# Fitting a helical minibinder to a charged face of a DUF4124 protein

How do you grip a surface that is already comfortable in water? The target, a DUF4124 domain-containing protein from Parvibium lacunae, presents a helical site where alanines, leucines and isoleucines lie among acidic and basic side chains. A binder has to cover the nonpolar patches while leaving nearby charges either a partner or access to solvent.

Target sequence: MVRRSVVRNAVVVRSLMLRGMLCLSIASQMPIAHAQRIYQCKDTTGRLITSDRPIPECEKAPVRELGRDGLYRRDIPAPLTAEQIRQREIQEEQRKQQEVAKKEQERRDAALLNVYRTEADLEAARQRALKQLDADLVLSRTRSSNTLAQLAQLQKQLGSLGKAPPPADLARKKADLDAAYKAEVILQEDILGHITKTNHKYDHDILRFRELTQRDKH

Starting binder sequence: KRLLKVIVEAASAAASAVRRASSSSSKSSSSDRRTRRTAVKIASRLISVVRQLLRRYRRRRRW

Predicted complex (target, then binder):
């Protein structure tokens, strides 16, 4: 009973595949009743070649297509060269990049107008951002001053030892203080860089906000 | 990146300073109490700088 079911399914699958192939064959042979075509092109000497079949001599040249009645139907342009395709791809990539940049600028402009009502609001935001940076800078400078004072005191202790090797405790203390000072210098450089970037950002945003609010006048 | 290198170096120094401060606090002599207070102050200073450096690093990813 099971074996006959398997055989029947195999026959049905064969018949369905055969039917599918036949339909594809019929579809590829249909609808050319309107498709008799005449092709014209010029050879390298300027002579006109006419054929009812694609013209091998004009494979890379523009070709004119005529209908059965001899009337003009369309021009088939020459295929793009490899160089023309590469140039077209470069131009399309540049256009897409410009479109992305434009959309990003529009989004930034909308954010400026949505967050800030006036130029004074932008200036207040700058001062809030700088306030935290200034506080961090003061804290770092205070620690640096204290660290340098301790290093100066430690240098007096080390100087009083003459040529003797420094005690391990003093050497470790100096290494820790030197590390702290090095870290403070780098931290101060980073904070000062951020202050500069913050001022550049708000200078730019204030100028852009002025442009946008003048543009919206009628 | 320069900031990350400095953070790693400062964090290593802070860890060493914390270990030294912990070792000093296990001693009970009177001269060790002064050394322990100094070691704790130095460790605290290093930790404070490392915290600021880490906060700066996190903020850079927002910029």
């Amino acid at each position: 009973m099971v074996r006959r079911s398997v055989v029947r399914n195999a026959v049905v699958v064969r018949s369905l595949m055969l039917r599918g192939m036949l339909c594809l064959s019929i579809a590829s042979q249909m609808p050319i009743a309107h498709a008799q075509r005449i092709y014209q092109c010029k050879d390298t000497t300027g002579r006109l070649i006419t054929s009812d079949r694609p013209i091998p001599e004009c494979e890379k040249a523009p070709v004119r297509e005529l209908g059965r009645d001899g009337l003009y139907r369309r021009d088939i342009p020459a295929p793009l060269t490899a160089e023309q395709i590469r140039q077209r791809e470069i131009q399309e990539e540049q256009r897409k990049q410009q479109e992305v940049a434009k959309k990003e600028q529009e989004r930034r402009d909308a954010a400026l107008l949505n967050v800030y009502r006036t130029e004074a609001d932008l200036e207040a935001a700058r001062q809030r951002a700088l306030k935290q940076l200034d506080a961090d800078l003061v804290l770092s400078r205070t620690r640096s001053s204290n660290t340098l004072a301790q290093l100066a005191q430690l240098q007096k202790q080390l100087g009083s030892l003459g040529k003797a090797p420094p005690p391990a405790d003093l050497a470790r203390k100096k290494a820790d203080l030197d590390a702290a000072y090095k870290a403070e210098v780098i931290l101060q450089e980073d904070i000062l860089g951020h202050i500069t970037k913050t001022n550049h950002k708000y200078d730019h945003d204030i100028l852009r906000f002025r442009e946008l609010t003048q543009r919206d006048k009628h | 990146k320069r900031l990350l290198k400095v953070i790693v170096e400062a964090a290593s120094a802070a860890a060493s300073a914390v270990r030294r401060a912990s070792s000093s606090s296990s001693k009970s002599s009177s001269s060790d109490r002064r050394t322990r207070r100094t070691a704790v102050k130095i460790a605290s200073r290093l930790i404070s700088v490392v915290r600021q450096l880490l906060r700066r690093y996190r903020r850079r990813r927002r910029w």

All structures and outcomes here come from computation, with nothing measured experimentally. The binder has 63 residues and two helices, so every residue numbered above 63 belongs to the target. Each mutant is made from, and compared with, the best design so far.

## E to F at position 9, L to M at position 46

What happens with phenylalanine at 9 in the first helix and methionine at 46 in the second? The pair is computed to be unfavorable. The binder's E9 forms a salt bridge with target K182, while L46 rests against A179 and A180. Phenylalanine cannot keep that charge pairing, a plausible cost, but the mutant has no reliable modelled placement and either mutation could be responsible.

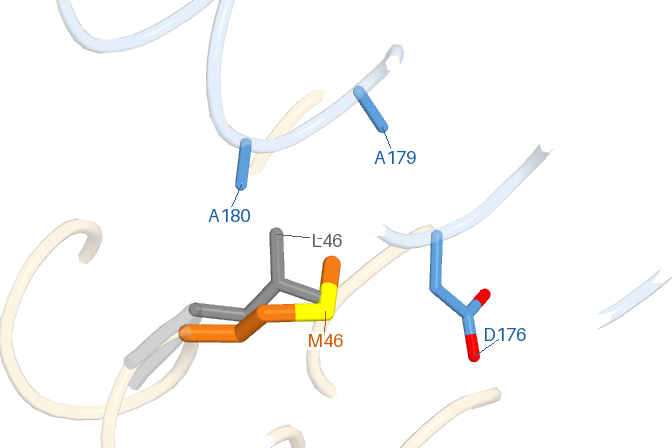
L to M at position 46, overlaid on the earlier pose near D176, A179 and A180, with the old side chain gray, the new one orange and target residues blue. Dashes in these pictures mark polar contacts in a single prediction; the text goes by what most predictions agree on, which may be fewer bonds.

## Q to D at position 52, R to K at position 56

Can the second helix take aspartate at 52 and lysine at 56? This mutant is computed to be unfavorable. Q52 hydrogen-bonds to target R143, while R56 pairs with D190, hydrogen-bonds to H194 and lies against L187 and I191. The mutant's pose is uncertain, but aspartate has less reach than glutamine, and lysine lacks arginine's broad hydrogen-bonding head.

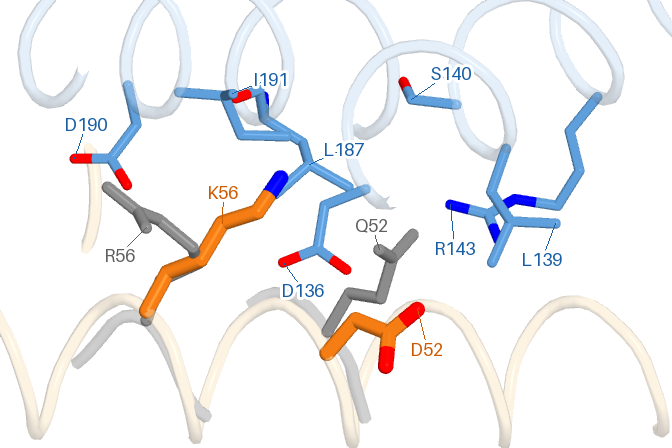
Q to D at position 52 and R to K at position 56, overlaid on the earlier pose near target R143, L187 and D190.

## R to G at position 2, V to Y at position 49

How do glycine at 2 and tyrosine at 49 fare? Together they are computed to be unfavorable, and the binder cannot be placed with confidence. R2 only grazes target E189, whereas V49 sits against A183 and E184. A tyrosine ring may crowd that space, and glycine may loosen the start of the first helix.

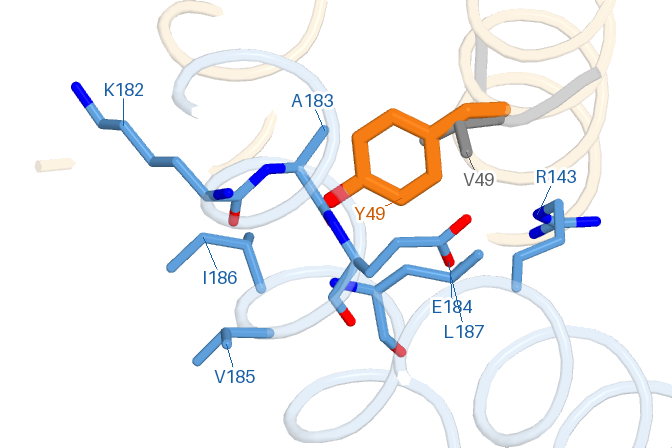
V to Y at position 49, overlaid on the earlier pose near target R143, A183 and E184.

## I to N at position 42

Does asparagine suit position 42? The mutation is computed to be unfavorable. In the second helix, I42 nestles against target K173, D176 and L177. No dependable pose emerges for the mutant, but a polar amide is probably a poorer match for leucine and the hydrocarbon stem of lysine.

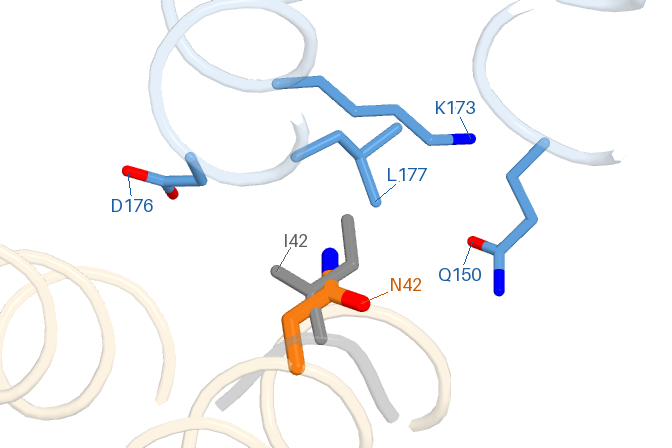
I to N at position 42, with target K173, D176 and L177.

## R to K at position 2, A to F at position 10

What about lysine at 2 with phenylalanine at 10? The result is computed to be unfavorable. Both original residues lie in the first helix and make only glancing contact, R2 with target E189 and A10 with A183. The ring may be too large for the gap, though the mutant's placement is too uncertain to show it.

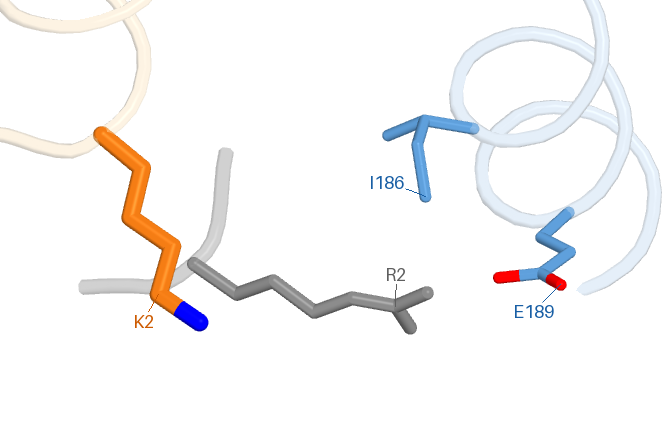
R to K at position 2, overlaid on the earlier pose near target I186 and E189.

## A to Y at position 10, R to N at position 20

How does the first helix respond to tyrosine at 10 and asparagine at 20? This combination is computed to be unfavorable, with no trustworthy pose. R20 forms a salt bridge with target D176 but also lies against the like-charged R172. Asparagine would remove the attraction along with the repulsion, while tyrosine may crowd A183.

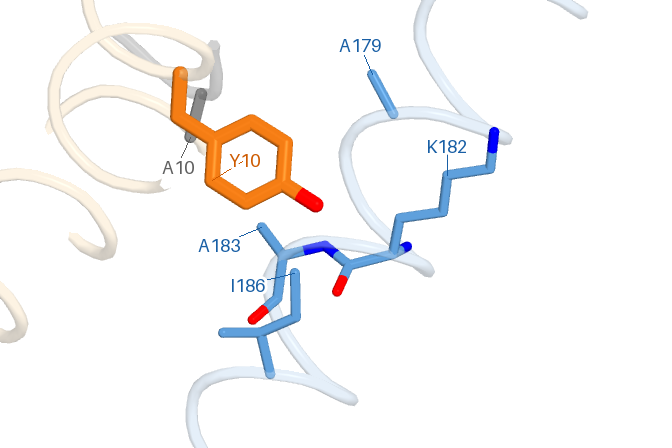
A to Y at position 10, with target A179, K182, A183 and I186.

## V to L at position 49

What does leucine alone do at 49? In this design it is computed to be unfavorable. V49 contacts target A183 and E184, and leucine offers similar nonpolar chemistry with a longer reach. The mutant's position on the target is unresolved, so contacts do not explain the result.

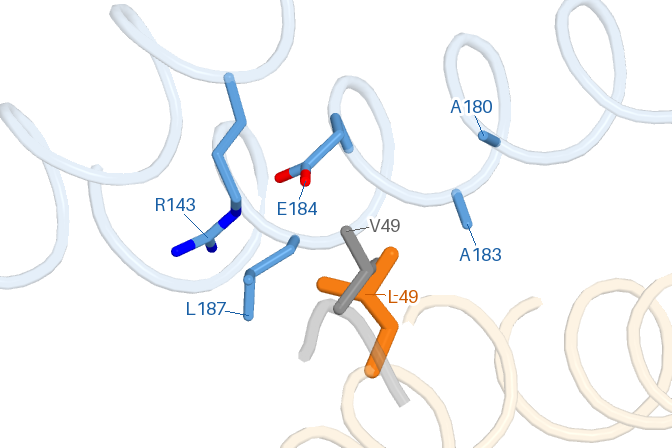
V to L at position 49, with target R143, A180, A183 and E184.

## R to Y at position 56, R to E at position 59

Can tyrosine at 56 and glutamate at 59 stand in for arginines? The exchange is computed to be unfavorable, so the starting design stays. R59 merely brushes target D136, but R56 engages L187, D190, I191 and H194. Although the new pose is unreliable, tyrosine cannot form the D190 salt bridge, and glutamate could repel D136.

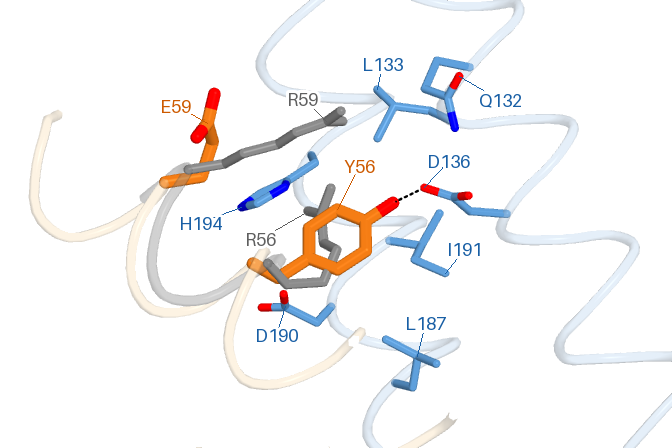
R to Y at position 56 and R to E at position 59, with target D136, D190 and H194.

## R to S at position 45

What follows from shrinking position 45 to serine? The mutation is computed to be strongly favorable, and this becomes the best design so far. From the second helix, R45 skims target R143, N146, T147, Q150 and L177 without settling against any. S45 lightly touches only R143 and T147, yet the first helix gains packing, R2 against I186 and V6 against A183. Removing a long, positive side chain beside the positive R143 probably lets the whole binder seat better.

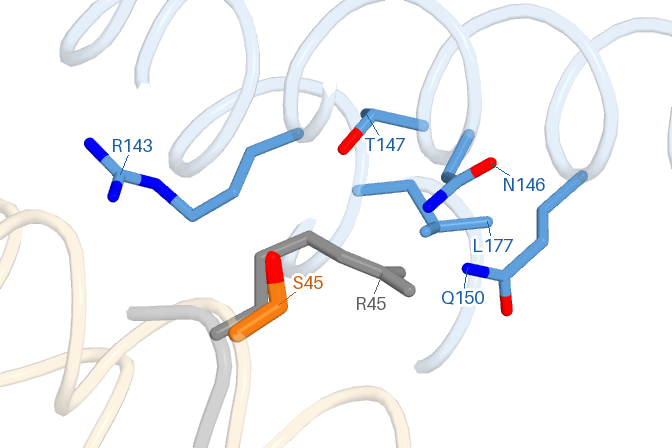
R to S at position 45, with target R143, T147, Q150 and L177.

## A to V at position 10, R to V at position 36

With S45 in place, how do valines at 10 and 36 perform? They are computed to be unfavorable. V10 presses against target A183, which alanine only grazes, and position 36 has no lasting target contact either way. The contacts do not explain the setback, though valine's modest tendency to form helices may contribute.

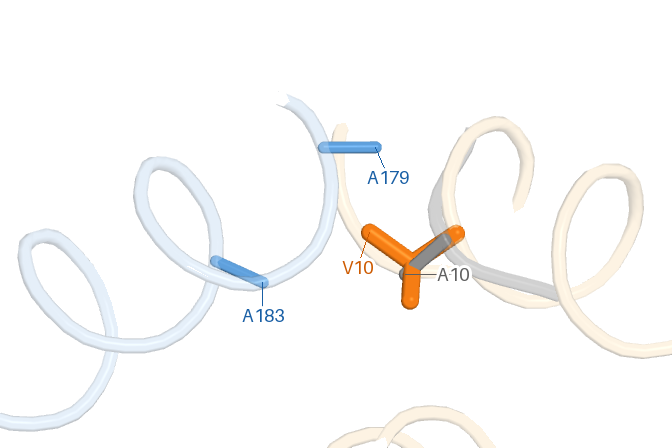
A to V at position 10, with target A179 and A183.

## R to Q at position 20, L to Y at position 46

What if position 20 becomes glutamine and 46 becomes tyrosine? The effect is computed to be strongly unfavorable. Glutamine cannot reproduce the salt bridge from R20 to target D176, and tyrosine may overfill the place where L46 now meets D176 and A180. The mutant yields no credible pose, and the two effects cannot be separated.

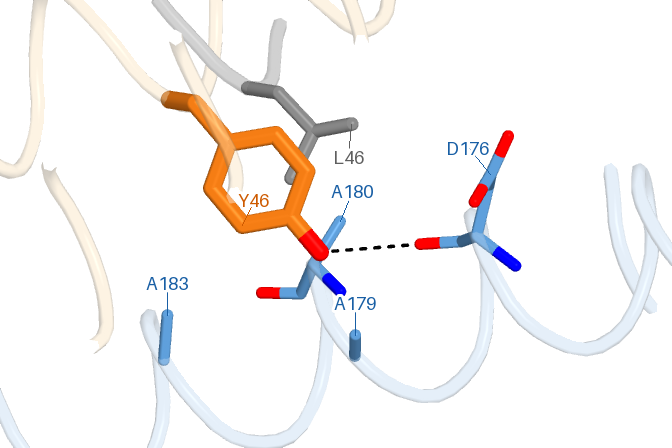
L to Y at position 46, with target D176, A179, A180 and A183.

## Q to L at position 52

Can leucine replace glutamine at 52? This single mutation is computed to be highly unfavorable, leaving the binding pose in doubt. Q52 both lies against target L187 and hydrogen-bonds to R143. Leucine could supply only the packing, which suggests that the polar amide matters here.

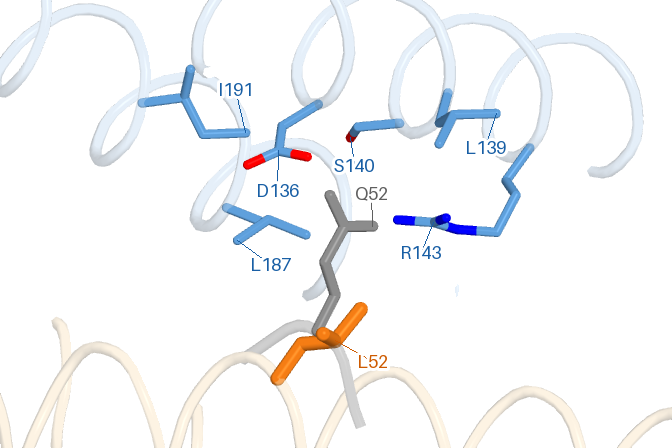
Q to L at position 52, with target D136, R143 and L187.

## T to E at position 35, V to L at position 49

How does glutamate at 35 combine with leucine at 49? The pair is computed to be favorable, and both mutations are carried forward. Position 35 makes no steady target contact before or after. Where V49 meets target A183 and E184, L49 reaches R143, A180 and E184. Elsewhere, S16 gains a hydrogen bond to D176, I42 shifts from K173 to Q150, and R20 leaves the like-charged R172 to rest on K173.

The same leucine is computed to be unfavorable in the starting design, so context evidently matters. S45, one helical turn away, may make room for it, although a contribution from E35 cannot be excluded.

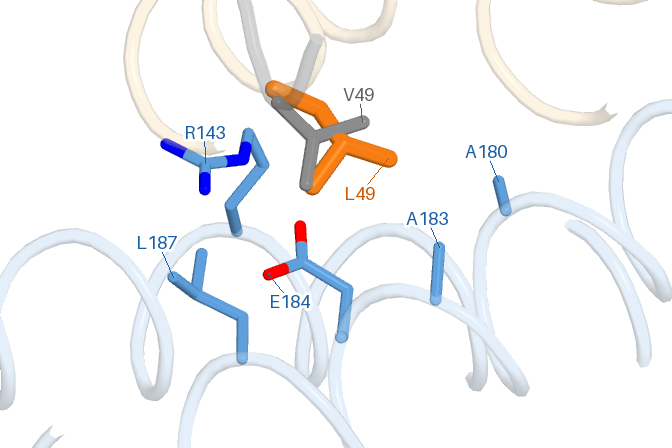
V to L at position 49, with target R143, A180, E184 and L187.

## A to V at position 17, L to Y at position 49

What do valine at 17 and tyrosine at 49 bring? This mutant is computed to be markedly unfavorable and has no well-defined placement. A17 just reaches target D176, while L49 fits among R143, A180 and E184. Both mutants with Y49 fare poorly, consistent with too much bulk, but each also carries another mutation.

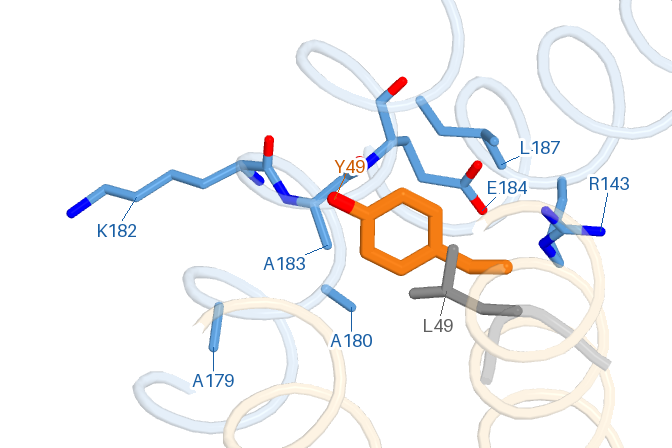
L to Y at position 49, overlaid on the earlier pose near target R143, A180 and E184.

## L to Y at position 53, R to H at position 60

Do tyrosine at 53 and histidine at 60 suit the second helix? They are computed to be strongly unfavorable. Y53 keeps leucine's contact with target L187, adds A183 and hydrogen-bonds to the backbone of both. However, H60 barely reaches D190, the salt-bridge partner of R60. R56 gains a salt bridge to D136 but loses its packing on L187 and H194, and S45 no longer rests on R143. These losses appear to outweigh the new bonds.

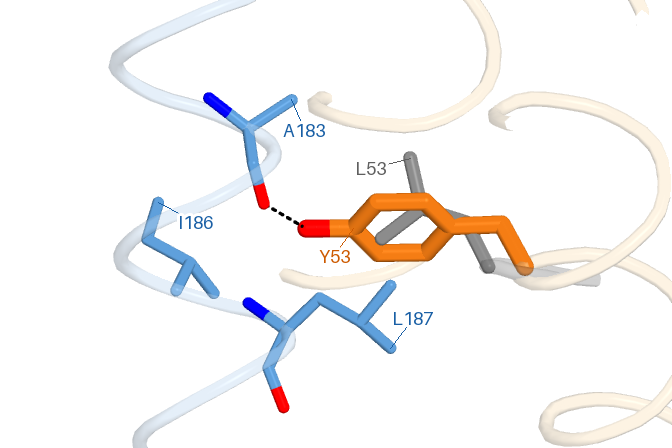
L to Y at position 53, with target A183, I186 and L187.

## T to E at position 38, W to E at position 63

What comes of glutamates at 38 and 63? The change is computed to be favorable, and both join the best design so far. In the second helix, T38 grazes target Q150, whereas E38 grazes Q153 and K173. At the binder's tail, E63 gives up tryptophan's packing on H194 and lightly touches K197, while R59 gains a hydrogen bond to H194. Each glutamate lies near a lysine, so loose electrostatic attraction may help, but neither can be credited alone.

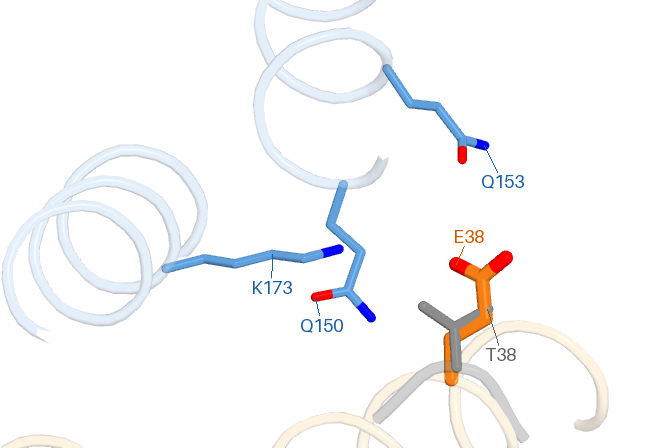
T to E at position 38, with target Q150, Q153 and K173.

## Q to L at position 52, R to S at position 56

How does leucine at 52 behave alongside serine at 56? The pairing is computed to be unfavorable. L52 lies against target D136, L139 and L187 but forfeits glutamine's hydrogen bonds to R143 and the D136 backbone. S56 hydrogen-bonds to D190, without arginine's salt bridge or its contacts with L187 and H194. R55 and R59 pick up contacts with D136, and R59 loses its hydrogen bond to H194. The rearrangement apparently falls short of the original polar network.

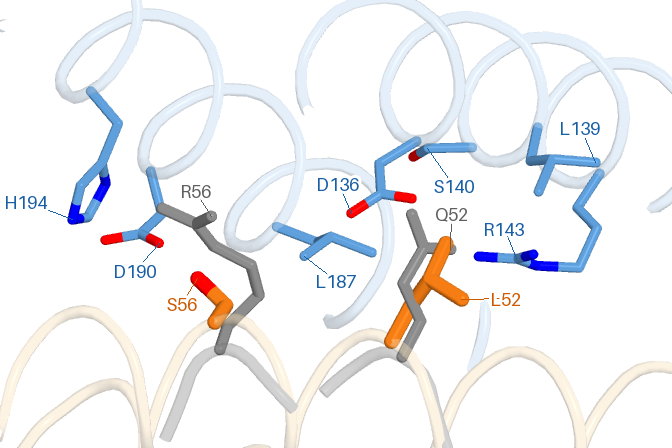
Q to L at position 52 and R to S at position 56, with target D136, R143, D190 and H194.

## A to T at position 17, S to R at position 23

What is the effect of threonine at 17 and arginine at 23? It is computed to be roughly neutral, and neither mutation is kept. T17 brushes target D176 just as alanine does. In the loop, where S23 has no steady partner, R23 forms a salt bridge with D169 but also approaches the positive R172, so attraction and repulsion may cancel. Q52 also gains contact with L139.

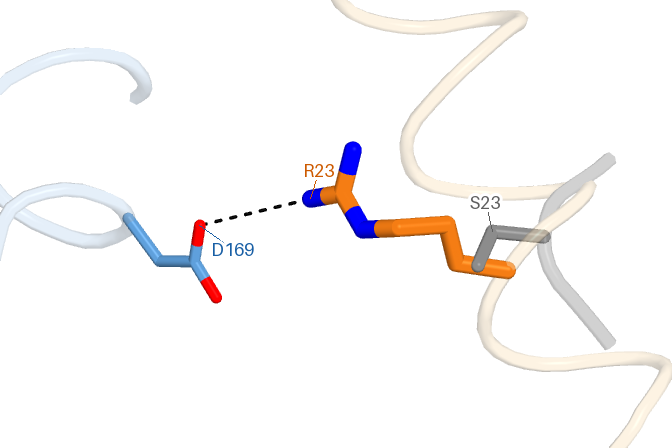
S to R at position 23, with target D169.

## What this target wants from a binder

The best design overall carries T to E at positions 35 and 38, R to S at position 45, V to L at position 49 and W to E at position 63. Against the start, this set is computed to be strongly favorable, with a confidently predicted interface.

Final binder sequence: KRLLKVIVEAASAAASAVRRASSSSSKSSSSDRRERREAVKIASSLISLVRQLLRRYRRRRRE

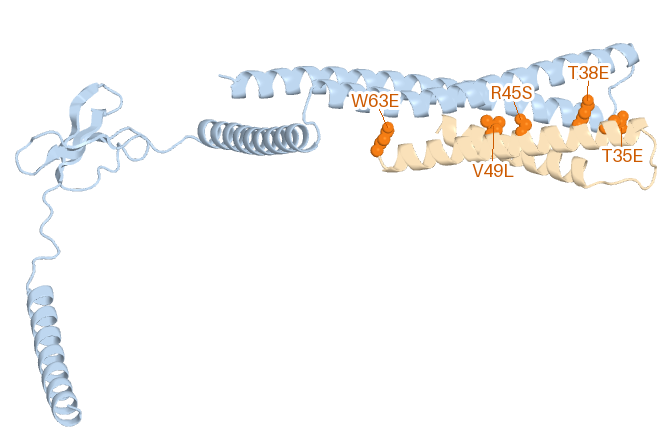
The whole final complex, with the target pale blue, the binder pale orange and side chains that differ from the start as orange spheres.

The predictions favor a second helix with medium-sized aliphatic side chains: I42 against target Q150, L46 against A180, L49 among R143, A180, A183 and E184, and L53 against L187. Beside them they favor a small residue at 45, where serine is the only mutation computed to be favorable on its own.

Around this strip, the modelled interface relies on matched polar groups. S48 and Q52 hydrogen-bond to target R143, R55 pairs with D136, R56 and R60 pair with D190, and R56 and R59 hydrogen-bond to H194. The first helix adds V6 against A183 and I186, plus salt bridges from R2 to E189, E9 to K182 and R20 to D176. Glutamates at 38 and 63, near target lysines, are favored as a pair.

The predictions argue against arginine at 45, asparagine at 42 and leucine at 52. Less directly, because the evidence comes from paired mutations, they discourage replacing R20 or R56, enlarging A10, or putting aromatic rings at 9, 46, 49 or 53.